The target is an ATPase from Chloroflexota, possibly a single domain of it.

Target sequence: MKTNATTAEREIVVTRLLDAPRELVFDAFTQREHVVNWWVPGGTTIHEYDSRPGGLWRYSMPGPDGALLPFRIEFIEVDRPARLVYDFGVDAEGAPEPVRTSVTFEEERGKTRVTLHLMFTTVAAREEAAQYGASAGAQQALGNLAGYLATL

Starting binder: DEEEEKEEAKKFFKKLMKDFKKKLKKASEDDRKKIYLQALATIALFQQFGQAGFDFEELFEEFFEEQ

Computed backbone of the complex, before any changes:
Amino acid sequence: MKTNATTAEREIVVTRLLDAPRELVFDAFTQREHVVNWWVPGGTTIHEYDSRPGGLWRYSMPGPDGALLPFRIEFIEVDRPARLVYDFGVDAEGAPEPVRTSVTFEEERGKTRVTLHLMFTTVAAREEAAQYGASAGAQQALGNLAGYLATL
Amino acid sequence: DEEEEKEEAKKFFKKLMKDFKKKLKKASEDDRKKIYLQALATIALFQQFGQAGFDFEELFEEFFEEQ
């Protein structure tokens, strides 16, 4: 049920300072040759990849016993090198509403501060995500990105 | 610390998937697809936010048993 809850009560915010220029960090979020190295596990199949506003990244992640788990990202705003907004969800008819994520990239003394805003439609959805560790998971994802950037 | 947080998140995720599997076992045929898609949406969030280094085979094995 929608309430008078503030935006802060319906979002999770994670930030990390990354040792790379803003343009490279932004490209690591948006270019196919980068995302396959940190965002998804090995064995992932890409069905469609278009990172322009309105474009789709549709992919299947390998699951147990050869099952393929279908996911999609719809790019909403792509404002290189400062801001990215996308919807992430299941690539199947009838799937639940995707989760909108907003990412900002700010220069800090030659490094990049990345801030992720996970935006939920209800306080209950936000609380459930927080309970299963969405903040810790988001920090780990930015850690994987940091490790990947160090290889470039 | 970071390793302890990963283990707590992993335990919580396993419980959540077990709860989805229990719902699936009790569900009518018409409701099974909806529950399955809800579980995949939960997995999407878990996967998106840094779980690429986890052994997903162990986490998902019981949930994705052949039907």
């Amino acid at each position: 049920m929608k309430t008078n809850a503030t935006t802060a009560e319906r979002e999770i915010v994670v930030t990390r300072l990354l040792d790379a220029p803003r343009e490279l960090v932004f490209d690591a979020f948006t270019q196919r040759e980068h995302v396959v190295n940190w965002w998804v596990p090995g064995g992932t199949t890409i069905h469609e990849y278009d990172s322009r506003p309105g474009g789709l990244w549709r992919y299947s992640m390998p699951g147990p016993d050869g099952a393929l788990l279908p996911f999609r990202i719809e790019f909403i705003e792509v404002d290189r090198p400062a801001r990215l907004v996308y919807d992430f969800g299941v690539d199947a008819e009838g799937a639940p509403e995707p989760v909108r994520t907003s990412v900002t990239f700010e220069e800090e003394r030659g490094k990049t501060r990345v801030t992720l805003h996970l935006m939920f439609t209800t306080v209950a959805a936000r609380e459930e995500a927080a309970q299963y560790g969405a903040s810790a998971g988001a920090q780990q994802a930015l850690g994987n990105l940091a490790g990947y950037l160090a290889t470039l | 610390d970071e390793e302890e947080e990963k283990e707590e998140a992993k335990k919580f995720f396993k419980k959540l998937m077990k709860d989805f599997k229990k719902k699936l076992k009790k569900a009518s045929e018409d409701d099974r697809k909806k529950i399955y898609l809800q579980a995949l949406a939960t997995i999407a969030l878990f996967q998106q936010f840094g779980q690429a280094g986890f052994d997903f085979e162990e986490l998902f094995e019981e949930f994705f048993e052949e039907q």

All structures and binding changes described here are computational predictions, not experimental observations.

## Trial 1: position 40

The mutation L40->W, in the binder's second helix, ranked worse than the starting design. L40 had rested against the target's P70 and V90, whereas the tryptophan variant could not be placed reliably. The larger ring may not have fitted there.

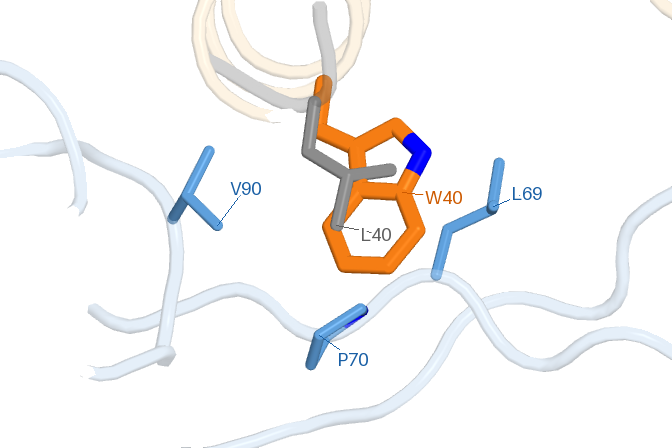
Close-up of L40->W, with the old side chain in gray, the new one in orange, and target residues L69, P70 and V90 in blue. Here and below, any dashes link polar atoms that lie close in one sampled model; the text goes by what most predictions agree on, which may be fewer bonds.

## Trial 2: position 47

Q47->I, also in the second helix, left predicted binding essentially unchanged. Glutamine had lain against target M61. Isoleucine kept that contact and reached target F71 as the binder shifted, but the added hydrophobic contact brought no net benefit, and the starting design stayed.

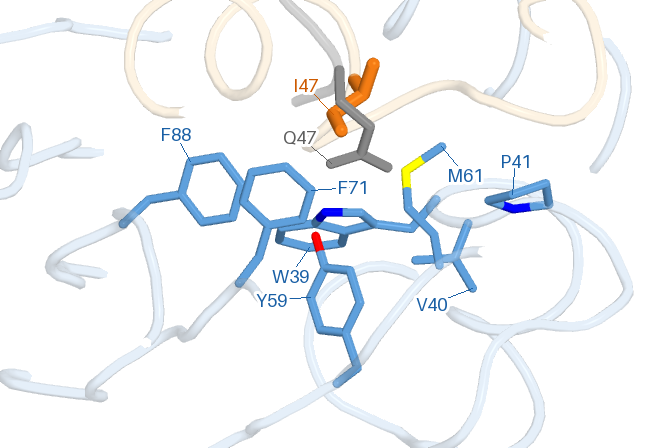
Close-up of Q47->I, with target residues including Y59, M61 and F71.

## Trial 3: position 12

With F12->N in the first helix, the design ranked about the same and was not kept. Both side chains touched target Q131 and Y132, and asparagine added a hydrogen bond to the Q131 backbone. That bond may have offset the loss of the aromatic ring.

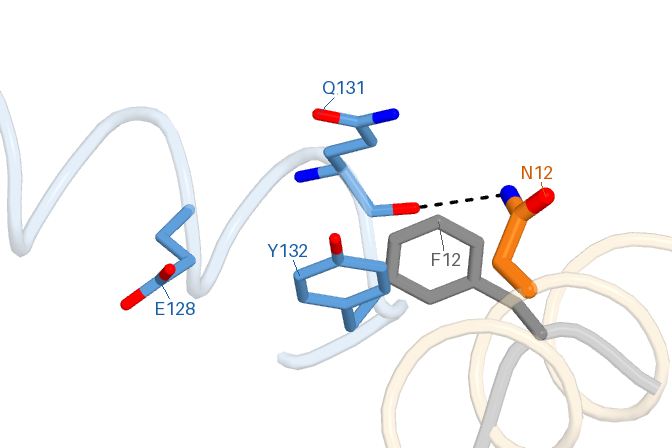
Close-up of F12->N, with target E128, Q131 and Y132.

## Trial 4: positions 12, 33 and 37

Together, F12->M, K33->F and L37->T reduced predicted binding. Besides F12's contacts in the first helix, the mutations affected two second-helix residues facing a target loop: K33 had grazed E93, and L37 had leaned on G94 and A95. The model found no dependable arrangement for this complex, so the responsible mutation could not be identified.

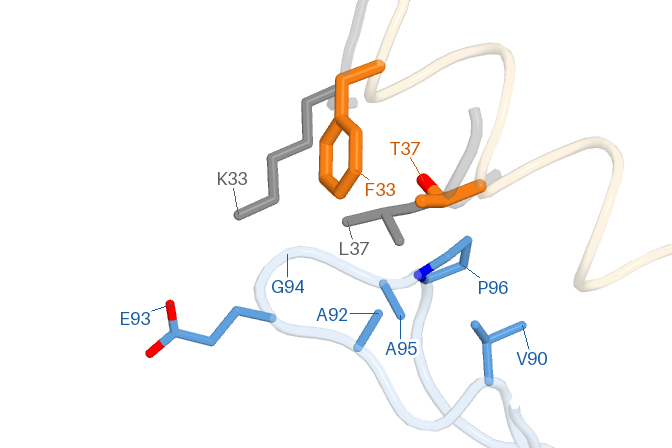
Close-up of L37->T and K33->F, with target residues including E93, G94 and A95.

## Trial 5: position 60

F60->M, in the third helix, improved predicted binding and became the running best. Methionine kept the phenylalanine's contact with target P64. Elsewhere, binder L45 now met target F88, and binder F56 met target L69. A flexible hydrophobic side chain may have let the neighboring surfaces settle together more closely.

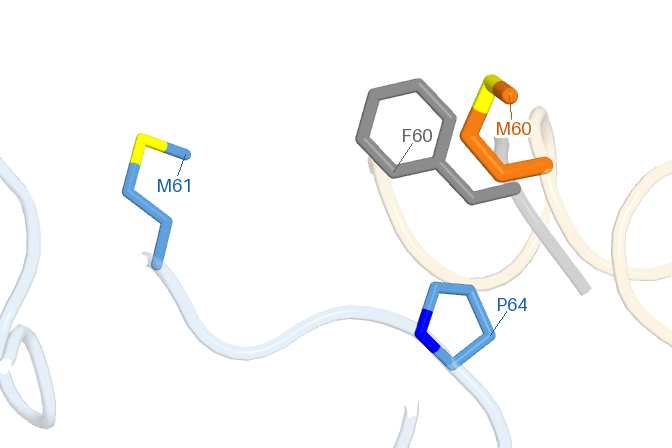
Close-up of F60->M, with target M61 and P64.

## Trial 6: positions 37, 48 and 64

The combination of L37->Y, Q48->L and F64->M ranked far worse than the running best. In the second helix, L37 had touched target G94 and A95, and Q48 had touched target W39 and F88. In the third, F64 had covered target P64 and L69. With all three sites altered, the binder's placement became uncertain, and no single cause could be singled out.

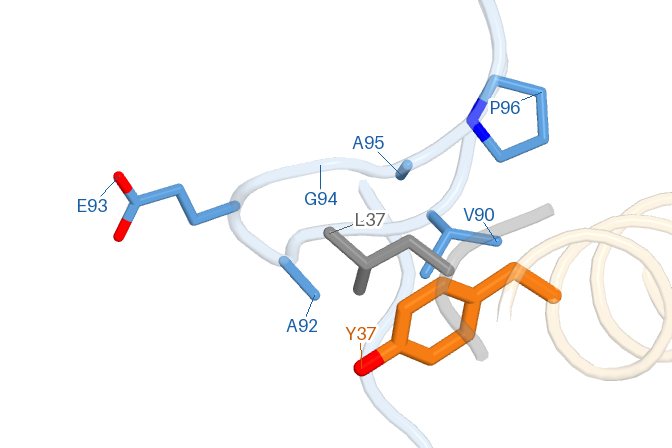
Close-up of L37->Y, with target residues including G94, A95 and P96.

## Trial 7: positions 50 and 52

G50->Y and A52->K, in the loop after the second helix, sent computed binding sharply up, and both were carried forward. Glycine had only brushed the target. Tyrosine lay against target G137 and hydrogen-bonded to the backbone of Y132 and G133. At position 52, alanine's contact with target Q140 gave way to a lysine hydrogen bond with the target's N37 backbone. Binder Q47 also gained a hydrogen bond to target Y59.

Target glycines leave backbone exposed, which plausibly suited long side chains with polar tips, although neither mutation was tried alone.

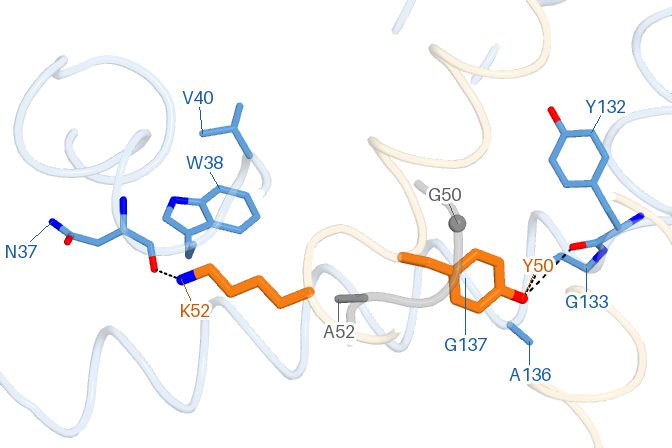
Close-up of G50->Y and A52->K, with the old binder laid onto the new pose and target residues including N37, Y132, G133 and G137.

## Trial 8: position 20

The calculation favored F20->Y, in the first helix, and it joined the running best. Phenylalanine had made no lasting contact with the target, while tyrosine formed a hydrogen bond with target E128. The two differ only by a hydroxyl, a good donor to a carboxylate, so this bond was the likely source of the gain.

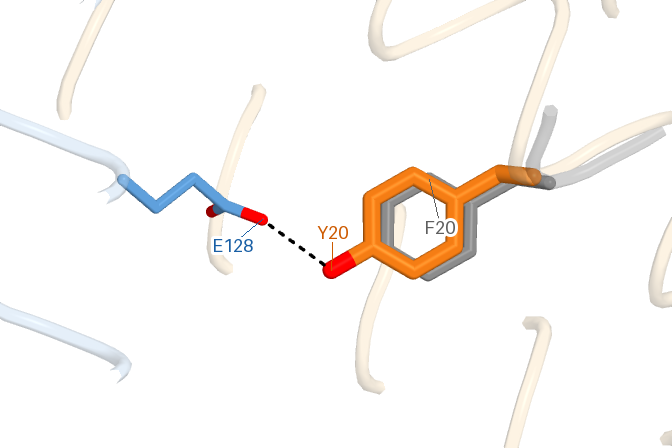
Close-up of F20->Y, with target E128.

## Trial 9: position 49

Computed binding went down with F49->A, at the end of the second helix. The ring had nestled among target L118, A134, G137 and A138, and alanine reached only G137. Binder Q47 also lost its hydrogen bond to target Y59. A methyl group was probably too small to fill this hydrophobic site.

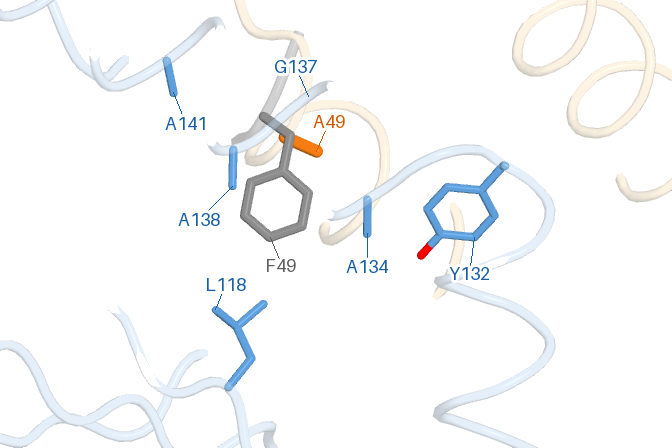
Close-up of F49->A, with target residues including L118, A134, G137 and A138.

## Trial 10: positions 6, 42 and 57

K6->Y, T42->K and E57->I, one in each helix, made the design less likely to bind, by the model. Position 6 lost most of its contact with target Q140, and position 57 moved from target G63 to P64. At position 42, a hydrogen bond to target E128 became a salt bridge. That looked attractive, but the gain did not outweigh the other changes, which included the loss of binder Q47's contacts with target Y59 and F71.

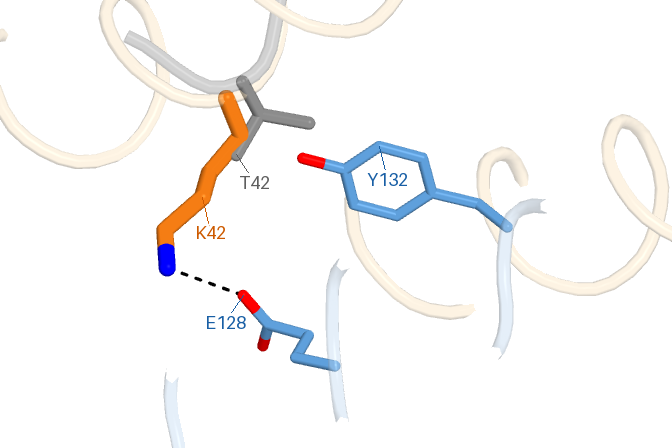
Close-up of T42->K, with target E128 and Y132.

## Trial 11: position 46

F46->L, in the second helix, was disfavored by the calculation. Phenylalanine had pressed against target Y132, which leucine scarcely reached, and several first-helix contacts rearranged. Leucine is hydrophobic too, so the site seemed to need the reach or flat face of an aromatic ring.

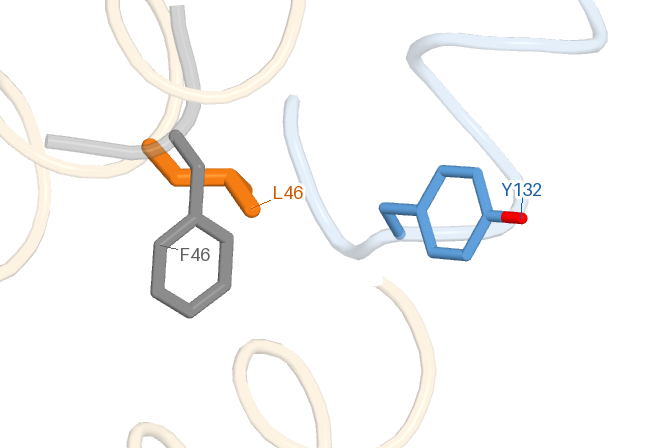
Close-up of F46->L, with target Y132.

## Trial 12: positions 44, 45 and 61

Predicted binding was greatly reduced by A44->M, L45->Y and E61->P together. In the second helix, M44 kept alanine's contacts with target F71 and F88 and added G89, while position 45 moved from target F88 and F120 to V99, A129 and A134. In the third helix, position 61 lost its faint contact with target P64.

The binder shifted, and its T42 lost the hydrogen bond to target E128. The larger side chains may have displaced the second helix, or proline may have disturbed the third.

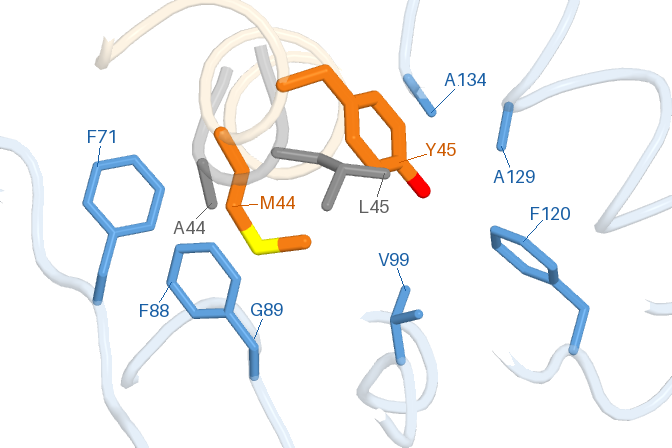
Close-up of L45->Y and A44->M, with target residues including F71, F88, V99 and F120.

## Trial 13: position 64

F64->K, near the end of the third helix, ranked far worse. Phenylalanine had covered target P64, A67 and L69. Lysine left this patch and formed a salt bridge with target D65. Such an ion pair competes with water, and it was apparently a poor exchange for covering nonpolar surface.

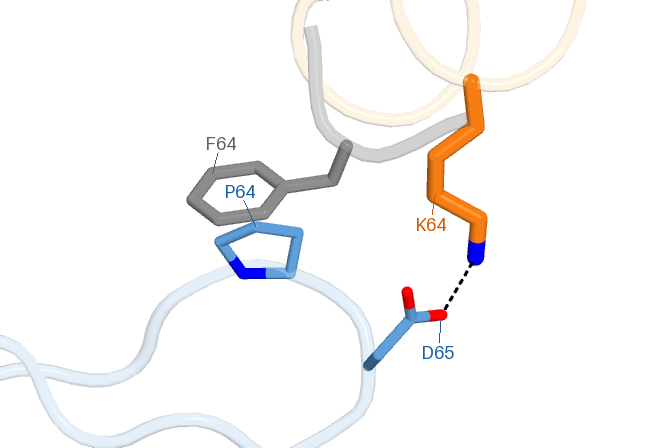
Close-up of F64->K, with the old binder laid onto the new pose and target P64 and D65.

## Trial 14: position 64 again

With F64->H, computed binding fell steeply. Histidine only skimmed target P64 and D65, without phenylalanine's contacts to A67 and L69. Together with the lysine result, this suggested that the patch needed a large nonpolar side chain, and that a smaller, polar ring was not enough.

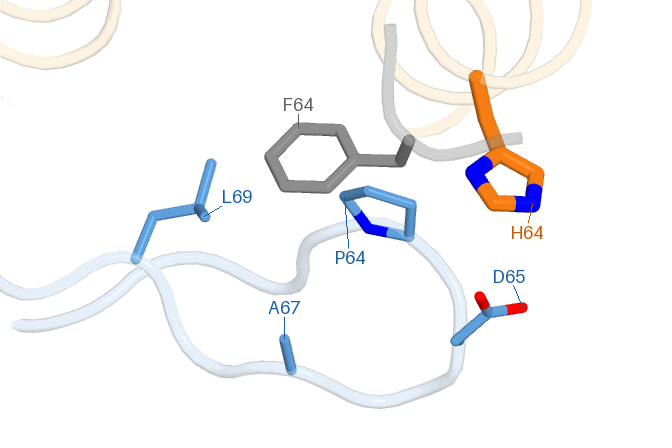
Close-up of F64->H, with target P64, D65, A67 and L69.

## Trial 15: positions 46 and 47

The second-helix pair F46->V and Q47->Y was strongly disfavored by the calculation. The binder shifted, and position 46 left target Y132 for G133 and A134. Position 47 gave up target Y59, M61 and F71 for a hydrogen bond to the Y132 backbone. Losing the ring at 46 probably hurt, as it had with leucine, but the tyrosine's share could not be separated.

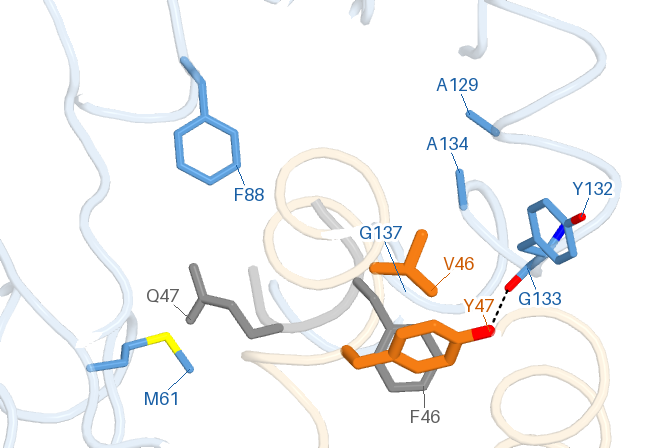
Close-up of Q47->Y and F46->V, with target residues including M61, Y132, G133 and A134.

## Trial 16: positions 44, 47 and 66

A44->G, Q47->S and E66->G together ranked better, and all were kept. In the second helix, glycine loosened alanine's contact with target F71 and F88. Serine gave up target Y59 and F71 but kept M61 and added P41. Position 66, in the binder's tail, made no steady contact before or after.

Elsewhere, binder I43 reached target M61, Q51 reached target V40, and E5 hydrogen-bonded to target Q140. Smaller side chains may have let the helix sit differently, but the contacts did not clearly explain the gain.

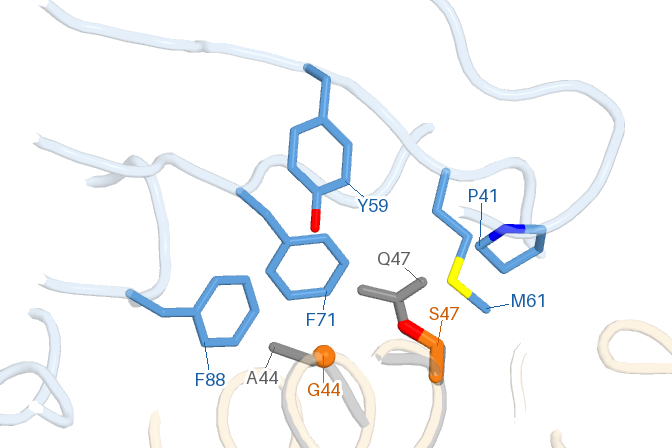
Close-up of Q47->S and A44->G, with target residues including P41, M61, F71 and F88.

## The final design

This last design was the best overall. It ranked far better than the start, and the model was confident in its interface. It carried F20->Y, A44->G, Q47->S, G50->Y, A52->K, F60->M and E66->G.

Final binder: DEEEEKEEAKKFFKKLMKDYKKKLKKASEDDRKKIYLQALATIGLFSQFYQKGFDFEELMEEFFEGQ

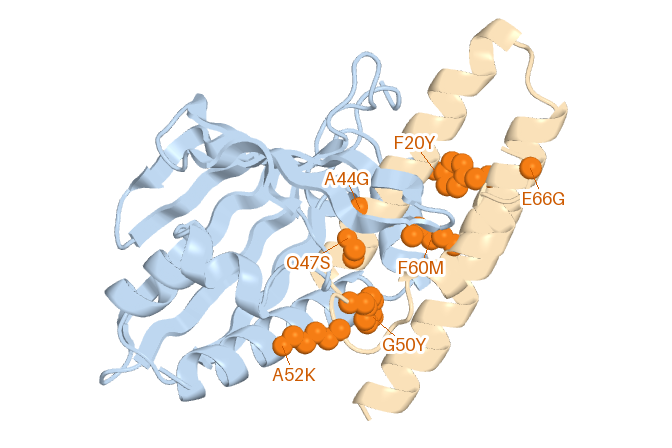
The whole final complex, with the target in pale blue, the binder in pale orange, and side chains that differ from the start as orange spheres.

## What the predictions favor

The predictions favor large hydrophobic side chains at three binder positions: F46 against target Y132, F49 beside target L118 and A138, and F64 over target P64 and L69. Next to target P64, position 60 did better with methionine than phenylalanine. At position 40, beside target V90, leucine was preferred to tryptophan.

Around these contacts, the model favors tyrosines that can hydrogen-bond: Y20 with target E128, and Y50 with the backbone from target Y132 to G137. Y50 arrived together with K52, whose hydrogen bond to target N37 did not persist in the final design. Small residues at 44 and 47 were favored only as part of a combination, while position 12 tolerated either phenylalanine or asparagine.

The calculation argues against shrinking F46 or F49 and against polar or charged residues at 64. Added bulk at 44, 45 or 47 also deserves caution, though that evidence came from combined mutations. A new salt bridge or hydrogen bond did not by itself improve predicted binding, and the favored designs added polar contacts while keeping the hydrophobic anchors.